Nanobody substitutions against a Dietzia oxidoreductase

The starting design is a 126-residue nanobody set against an LLM class flavin-dependent oxidoreductase from an unclassified Dietzia, possibly just one domain of it.

Target: TEAPTARIDKPQVMAGINVIVADTDEEAQREFTTLQQMFLDLRAGRRRKIQPPVDPAQFAGSSPGMLEISAVGSPETVKAQLDEFVERTGADELITVTYAFDPAVRNRSIELLAELWF

Starting nanobody: QVQLVESGGGLVQPGGSLRLSCAASGSDFRIYRMGWYRQAPGKQRELVAHINSYGRTYYADSVKGRFTISRDNAKNTVYLQMNSLKPEDTAVYYCNEEKWGPSPATGGLRLQPLSWGQGTQVTVSS

Predicted starting complex, target first:
């Protein structure tokens, strides 16, 4: 018999999530500040180009509402966050978005995510 | 690398019950989503039920209230308890195993079928 990769059933639950995977949690949290700044700019009505990372302490690890849907850290940390996220949402498909100032960071995150199985 | 073997099928009268089992040979059973599908002759394979690693279940509307999926991670086995069987439940029942992993086509993540069993026949007829 064929071993199809496609879903055969009713519509799936899809969920979106912001992802930054880096070699360490510290690197990922620093790079995540670019998205945190963008969200604050949007809430303030401010329009700026994408901003470089800043000290994560400025955000105290908290995310505004829409950013609560994020997985940020080393591969091990992101696996744990995604496990929790899929349990909470019931999703069986995730749409991931990586918003990073440095294209090399974005590409590294994508590379790490491409090898992530859980 | 994972092999799935279904058992428990057979011939049963309408209103009867059967319990299907699917034994997996593999080291990471407890982290995978397990599903039961069925295929009647001339029809497409359809989802019956699935259960994720956390115990969250889903059932197709046609079986809801009559079928119960469960798992025993110690035995690497998923079960489908089928009650109040009807002739339209007649099909070959397949189990599968899925895990979360990259989707190259979209760049996201999805539950992906890892393997399928060979199936077990369930026949409901008077």
């Amino acid at each position: 018999t064929e071993a199809p990769t496609a879903r055969i059933d009713k519509p799936q639950v899809m969920a979106g999530i912001n992802v930054i995977v880096a070699d360490t949690d510290e690197e990922a949290q620093r790079e995540f500040t670019t998205l945190q700044q963008m969200f604050l700019d949007l809430r303030a009505g401010r329009r700026r180009k994408i901003q470089p990372p800043v000290d994560p302490a400025q955000f105290a690890g908290s995310s505004p509402g829409m950013l609560e849907i994020s997985a940020v850290g080393s591969p091990e940390t992101v696996k744990a966050q995604l496990d929790e996220f899929v349990e909470r949402t019931g999703a069986d498909e995730l749409i991931t978005v990586t918003y990073a100032f440095d294209p090399a960071v974005r590409n590294r995150s994508i590379e790490l995510l491409a090898e992530l199985w859980f | 690398q994972v092999q799935l073997v279904e058992s428990g099928g057979g011939l049963v009268q309408p209103g009867g019950s059967l319990r299907l089992s699917c034994a997996a040979s593999g080291s990471d059973f407890r982290i995978y989503r397990m599903g039961w599908y069925r295929q009647a002759p001339g029809k497409q394979r359809e989802l019956v039920a699935h259960i994720n690693s956390y115990g969250r279940t889903y059932y197709a509307d046609s079986v809801k209230g009559r079928f119960t999926i469960s798992r025993d991670n110690a035995k690497n086995t998923v079960y489908l308890q089928m009650n109040s069987l009807k002739p339209e439940d007649t099909a070959v029942y397949y189990c599968n195993e899925e895990k979360w992993g990259p989707s190259p086509a979209t760049g996201g993540l999805r539950l992906q079928p890892l393997s399928w069993g060979q199936g077990t026949q369930v026949t409901v007829s008077s």

Numbering is sequential along each chain. The nanobody's CDR3 loop lies along a target strand, with Gly107, Leu109 and Leu111 making backbone hydrogen bonds to target Thr96, Leu94 and Asp92. Nanobody Trp100 sits among target Val86, Leu94 and Phe118, while CDR2 meets the helix carrying target Asp83 and Glu87.

All structures and binding outcomes here are predictions, with no measured affinities behind them. Each mutant alters the incumbent, the best nanobody so far, and is compared with it.

What does p.Tyr54Lys do in CDR2?

Prediction: Computed binding goes down. The tyrosine hydrogen-bonds to target Asp83 and rests against Glu87, whereas the mutant has no reliable placement. Lysine might seem suited to these acidic residues, but its flexible chain may be a poor replacement for a flat ring.

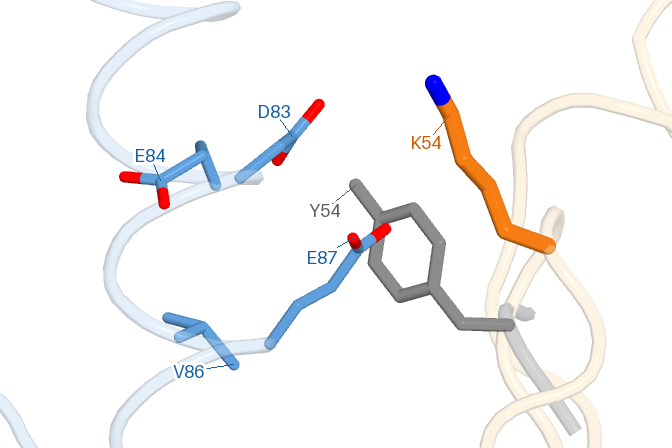
p.Tyr54Lys near target Asp83 and Glu87, with the old side chain gray, the new one orange and target residues blue. Only one of the repeated predictions is pictured each time, with dashes for its possible hydrogen bonds; some don't hold up in repeat predictions, and the text doesn't count them.

How does p.Tyr58Phe + p.Gly101Ser + p.Gly107Val + p.Gly108Ala fare?

Prediction: The calculation disfavors it and finds no dependable pose. Tyr58 has no steady contact to lose, but the glycines lie close to the target, with Gly107 bonded to Thr96. Added side chains may crowd the loop or restrict its bends.

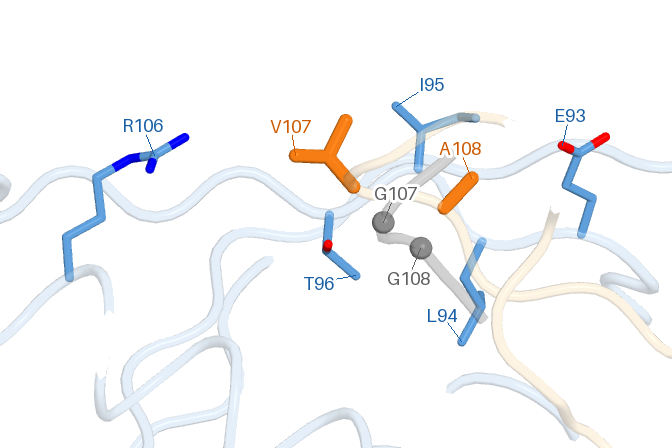
p.Gly107Val + p.Gly108Ala beside target Leu94 and Thr96.

What follows from p.Tyr54Lys + p.Arg56Asp + p.Tyr58Trp + p.Trp100Tyr?

Prediction: Computed binding falls sharply, and the placement becomes uncertain. Besides repeating the lysine, this mutant puts an acid where Arg56 bonds to the backbone of target Glu87. It also shrinks the ring between target Val86, Leu94 and Phe118. Any of these could contribute.

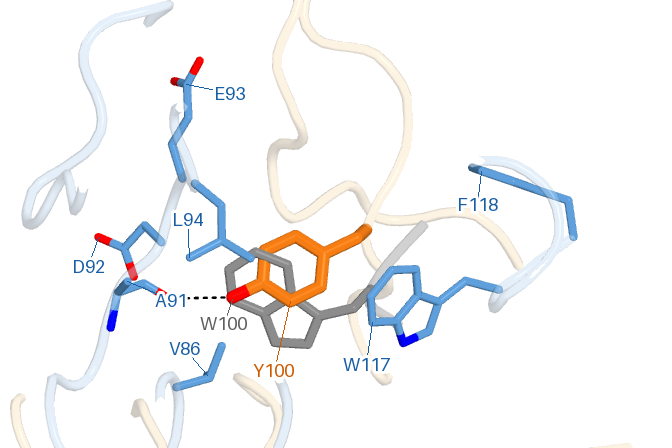
p.Trp100Tyr among target Val86, Leu94 and Phe118.

What happens with p.Arg33Gly + p.Leu109Phe + p.Arg110Asn + p.Leu114Ile?

Prediction: Computed binding goes up, and this mutant becomes the incumbent. Phe109 keeps the leucine's backbone bond and its contacts with target Leu94 and Leu113, and also reaches Leu82, Thr96, Leu116 and Phe118. The larger ring plausibly fills this hydrophobic pocket better.

Removing nanobody Arg33 ends a possible repulsion with target Arg7 but sacrifices a salt bridge to Asp92. Asn110 only brushes target Glu93, which the arginine lay against, and Ile114 grazes Trp117. Nanobody Gln112 gains contact with that tryptophan, while Leu111 loses its backbone bond. No single substitution can take the credit.

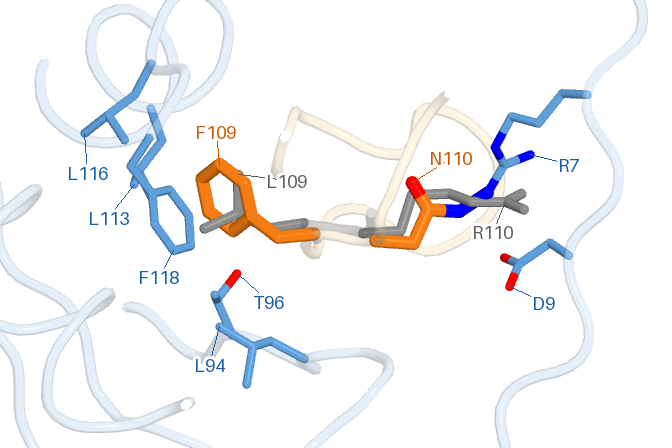
p.Leu109Phe + p.Arg110Asn with target Leu94, Leu113, Leu116 and Phe118.

How does CDR3 respond to p.Lys99Arg + p.Trp100Asp + p.Asn110Tyr + p.Leu111Trp?

Prediction: The mutant is strongly disfavored by the calculation, with no clear docking position. Losing Trp100 is a likely cause, since aspartate puts a small negative group in a largely hydrophobic site beside target Asp92 and Glu93. The extra bulk at 110 and 111 may also interfere.

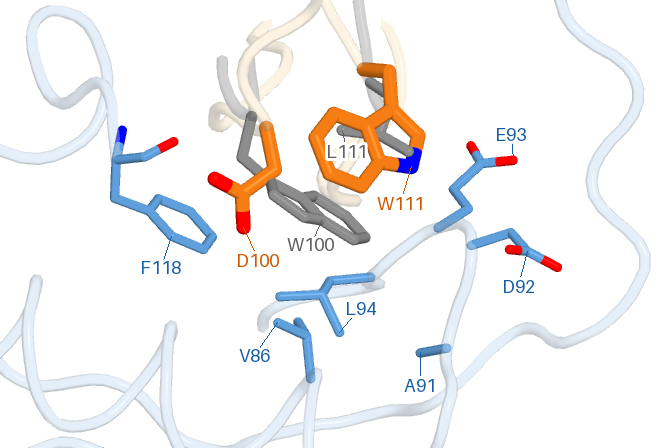
p.Trp100Asp + p.Leu111Trp laid onto the incumbent's pose, near target Asp92, Leu94 and Phe118.

What about p.Thr106Tyr + p.Phe109Leu + p.Asn110Leu + p.Ile114Phe?

Prediction: Computed binding drops steeply. No trustworthy pose emerges once the ring at 109 is removed and three lightly contacting residues are made larger or greasier. The starting design docks with Leu109, so that reversal may not be the whole explanation.

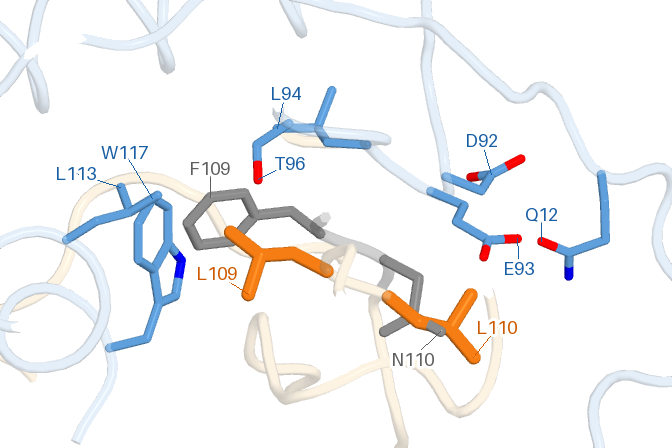
p.Phe109Leu + p.Asn110Leu near target Glu93, Leu94 and Leu113.

What does p.Tyr54His do?

Prediction: Computed binding rises greatly, making this the new incumbent. Histidine gives up the tyrosine's hydrogen bond to target Asp83, bonds instead to the backbone of Glu87, and lies against Glu87 and Gly90. Nanobody Arg30 now forms salt bridges with both Asp83 and Glu87. A compact polar ring, unlike lysine, appears to fit the helix end while letting CDR1 engage the acids.

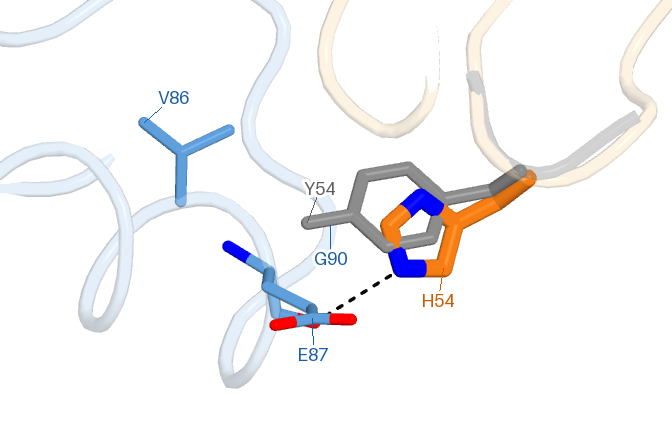
p.Tyr54His beside target Glu87 and Gly90, with the old binder laid onto the new pose.

Does p.Leu111Ile matter?

Prediction: The calculation disfavors it. Either side chain only skims target Asp92, so local contacts do not explain the result. Farther away, nanobody Arg30 loses its salt bridges, while Asn52 and Arg56 bond to target Glu87 and His54 to Asp83. These replacements apparently do not make up the loss.

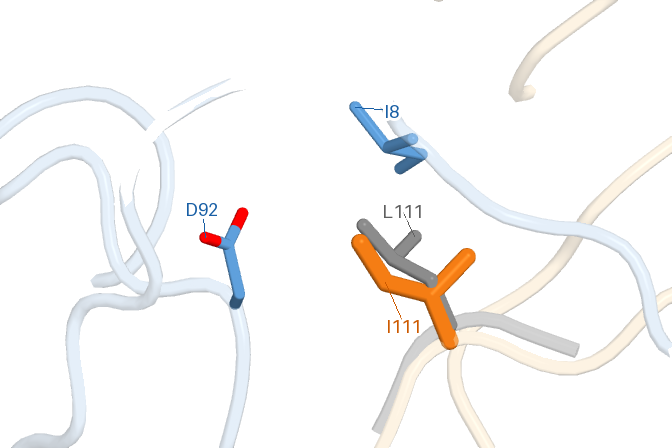
p.Leu111Ile near target Ile8 and Asp92.

What comes of p.Lys99Ser + p.Gly101Ser + p.Phe109Leu + p.Asn110Arg?

Prediction: Computed binding goes far down, and the complex cannot be modelled with confidence. Lys99, Gly101 and Asn110 make only glancing contacts, so the clearest loss is Phe109 from its pocket around target Leu94. Serine at 101 could also constrain the loop.

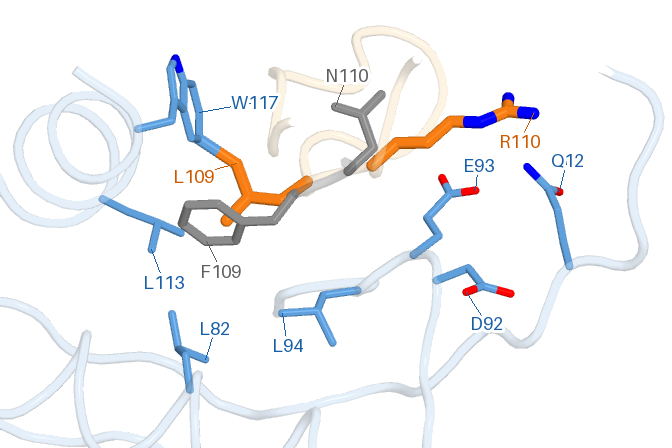
p.Phe109Leu + p.Asn110Arg near target Leu82, Asp92, Leu94 and Leu113.

How does p.Gln112Met fare in CDR3?

Prediction: It is heavily disfavored by the calculation. Glutamine lies against target Trp117, but the methionine mutant finds no settled pose. Methionine often suits aromatic neighbors, so the contacts do not explain this, although a polar tip may be needed.

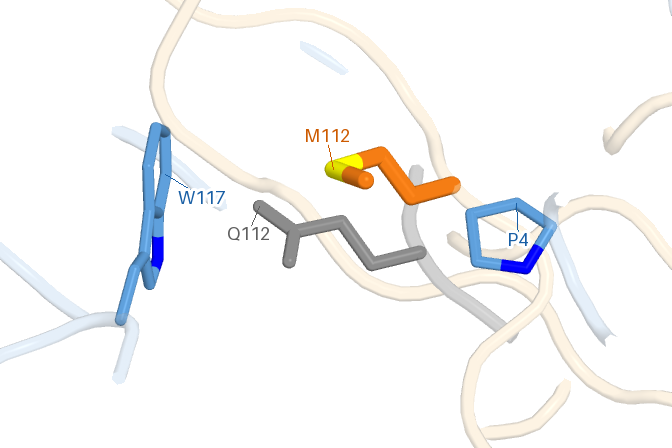
p.Gln112Met near target Pro4 and Trp117.

What is the effect of p.Tyr32Asp + p.Tyr58Ser + p.Pro102Leu + p.Asn110Trp?

Prediction: A large fall in computed binding leaves the pose unresolved. In the incumbent, Tyr32 meets target Phe118, Tyr58 meets Ile8 and Lys10, and Pro102 nestles against Ala114, Leu116 and Trp117. Replacing all these rings probably costs both contact surface and loop rigidity.

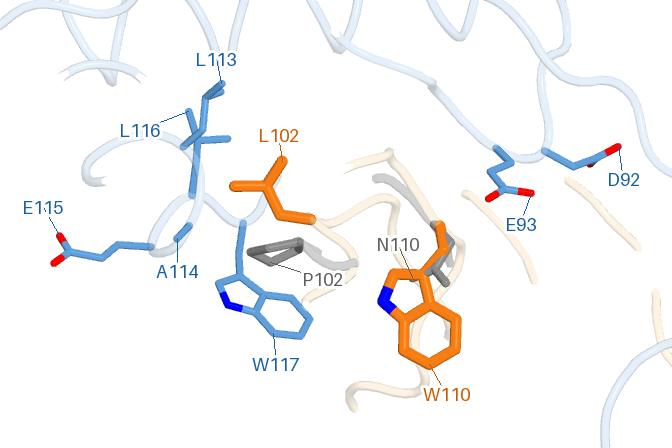
p.Pro102Leu + p.Asn110Trp laid onto the incumbent's pose, near target Glu93, Ala114 and Trp117.

And p.Ile31Lys + p.Lys99Leu + p.Gly101Asp + p.Ile114Lys?

Prediction: The calculation strongly disfavors the combination and yields no convincing placement. Ile31 spans target Asp83, Val86, Glu87 and Phe118, while Ile114 and Gly101 adjoin Trp117. Charges next to these hydrophobic groups may cost more in lost hydration than nearby acids can repay.

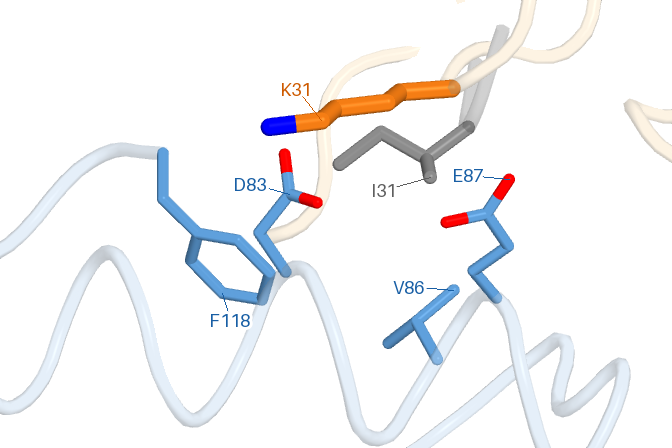
p.Ile31Lys laid onto the incumbent's pose, among target Asp83, Val86, Glu87 and Phe118.

What does p.Tyr32Val do in CDR1?

Prediction: Computed binding goes down markedly. Valine loses the tyrosine's contact with target Phe118, as does the neighboring Ile31. The Arg30 salt bridge to target Asp83 and the Asn52 bond to Asp92 also disappear, despite gains for nanobody Tyr58 and Trp100. The aromatic ring seems to help seat CDR1.

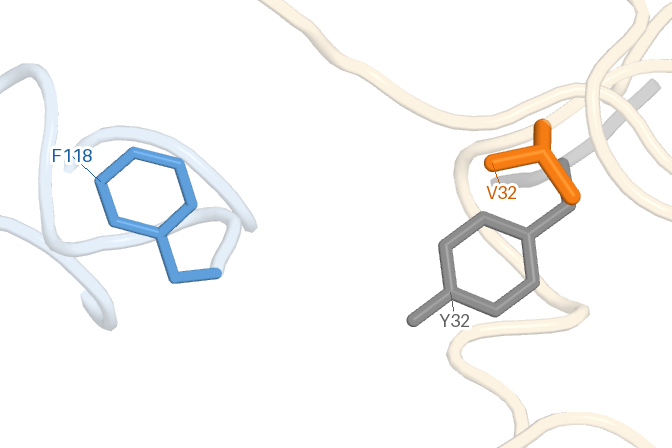
p.Tyr32Val beside target Phe118.

What happens with p.Ile31Pro + p.Pro102Gly + p.Thr106Lys + p.Asn110Trp?

Prediction: Computed binding is much weaker, and the pose shifts. Pro31 and Lys106 make no steady contact, and Gly102 gives up the proline's site to graze target Phe118. Nanobody Arg30 leaves target Glu87, and Tyr32 leaves Phe118. New contacts, including Trp110 against target Glu93, seem too little to compensate.

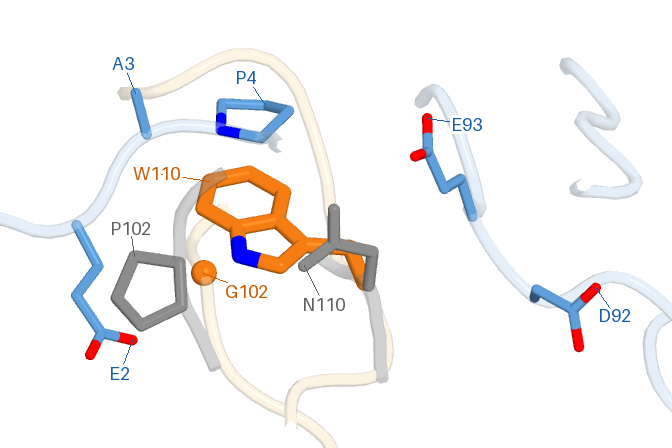
p.Pro102Gly + p.Asn110Trp with target Pro4, Asp92 and Glu93, the old binder laid onto the new pose.

How does p.Gln112Arg compare?

Prediction: Computed binding is essentially unchanged, so the incumbent stays. Arginine keeps the glutamine's contact with target Trp117, though nanobody Pro102 loses touch with target Leu116. Given the methionine result, this position may prefer a long side chain with a polar end.

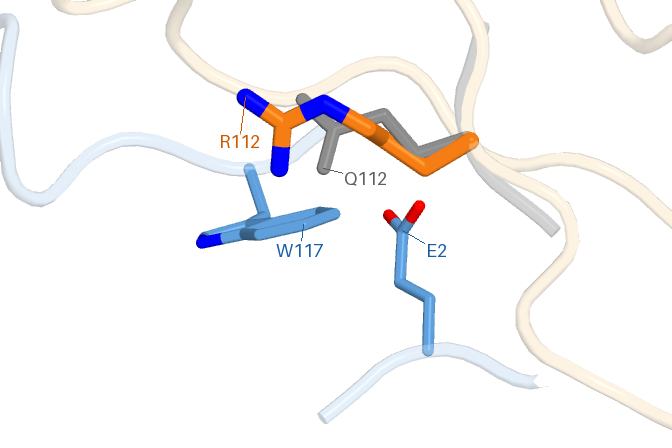
p.Gln112Arg near target Glu2 and Trp117.

The best design overall carries p.Arg33Gly + p.Tyr54His + p.Leu109Phe + p.Arg110Asn + p.Leu114Ile. Its computed binding is far above that of the start, although its interface is predicted with only moderate confidence.

Final nanobody: QVQLVESGGGLVQPGGSLRLSCAASGSDFRIYGMGWYRQAPGKQRELVAHINSHGRTYYADSVKGRFTISRDNAKNTVYLQMNSLKPEDTAVYYCNEEKWGPSPATGGFNLQPISWGQGTQVTVSS

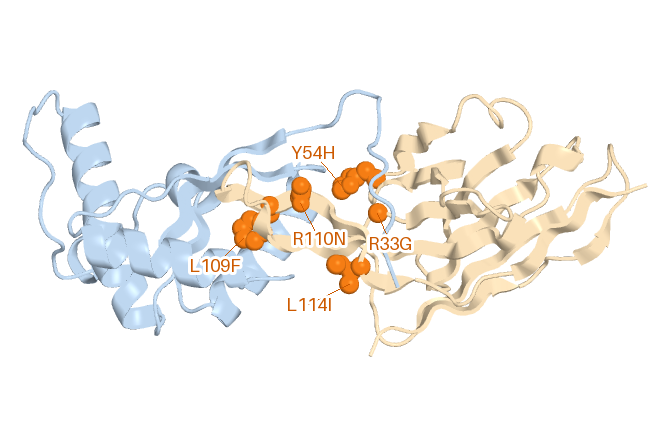
The final complex, with the target pale blue, the nanobody pale orange and side chains that differ from the start as orange spheres.

The predictions favor a binder that covers the target's hydrophobic patch around Val86, Leu94 and Phe118 with large aromatics at nanobody positions 100 and 109, held by backbone hydrogen bonds. Ile31, Pro102 and Ile114 add nonpolar contact around it. Support for these positions comes from contacts and combined substitutions. Single substitutions argue more directly for a small polar ring at 54, tyrosine at 32, leucine over isoleucine at 111, and glutamine or arginine at 112. At the acidic helix, the favored arrangement has nanobody Arg30 bridging target Asp83 and Glu87.

The calculations disfavor lysine at 54, valine at 32 and methionine at 112. They also disfavor combinations that shrink the aromatic anchors, put charges against the hydrophobic patch, or replace Pro102 or the CDR3 glycines.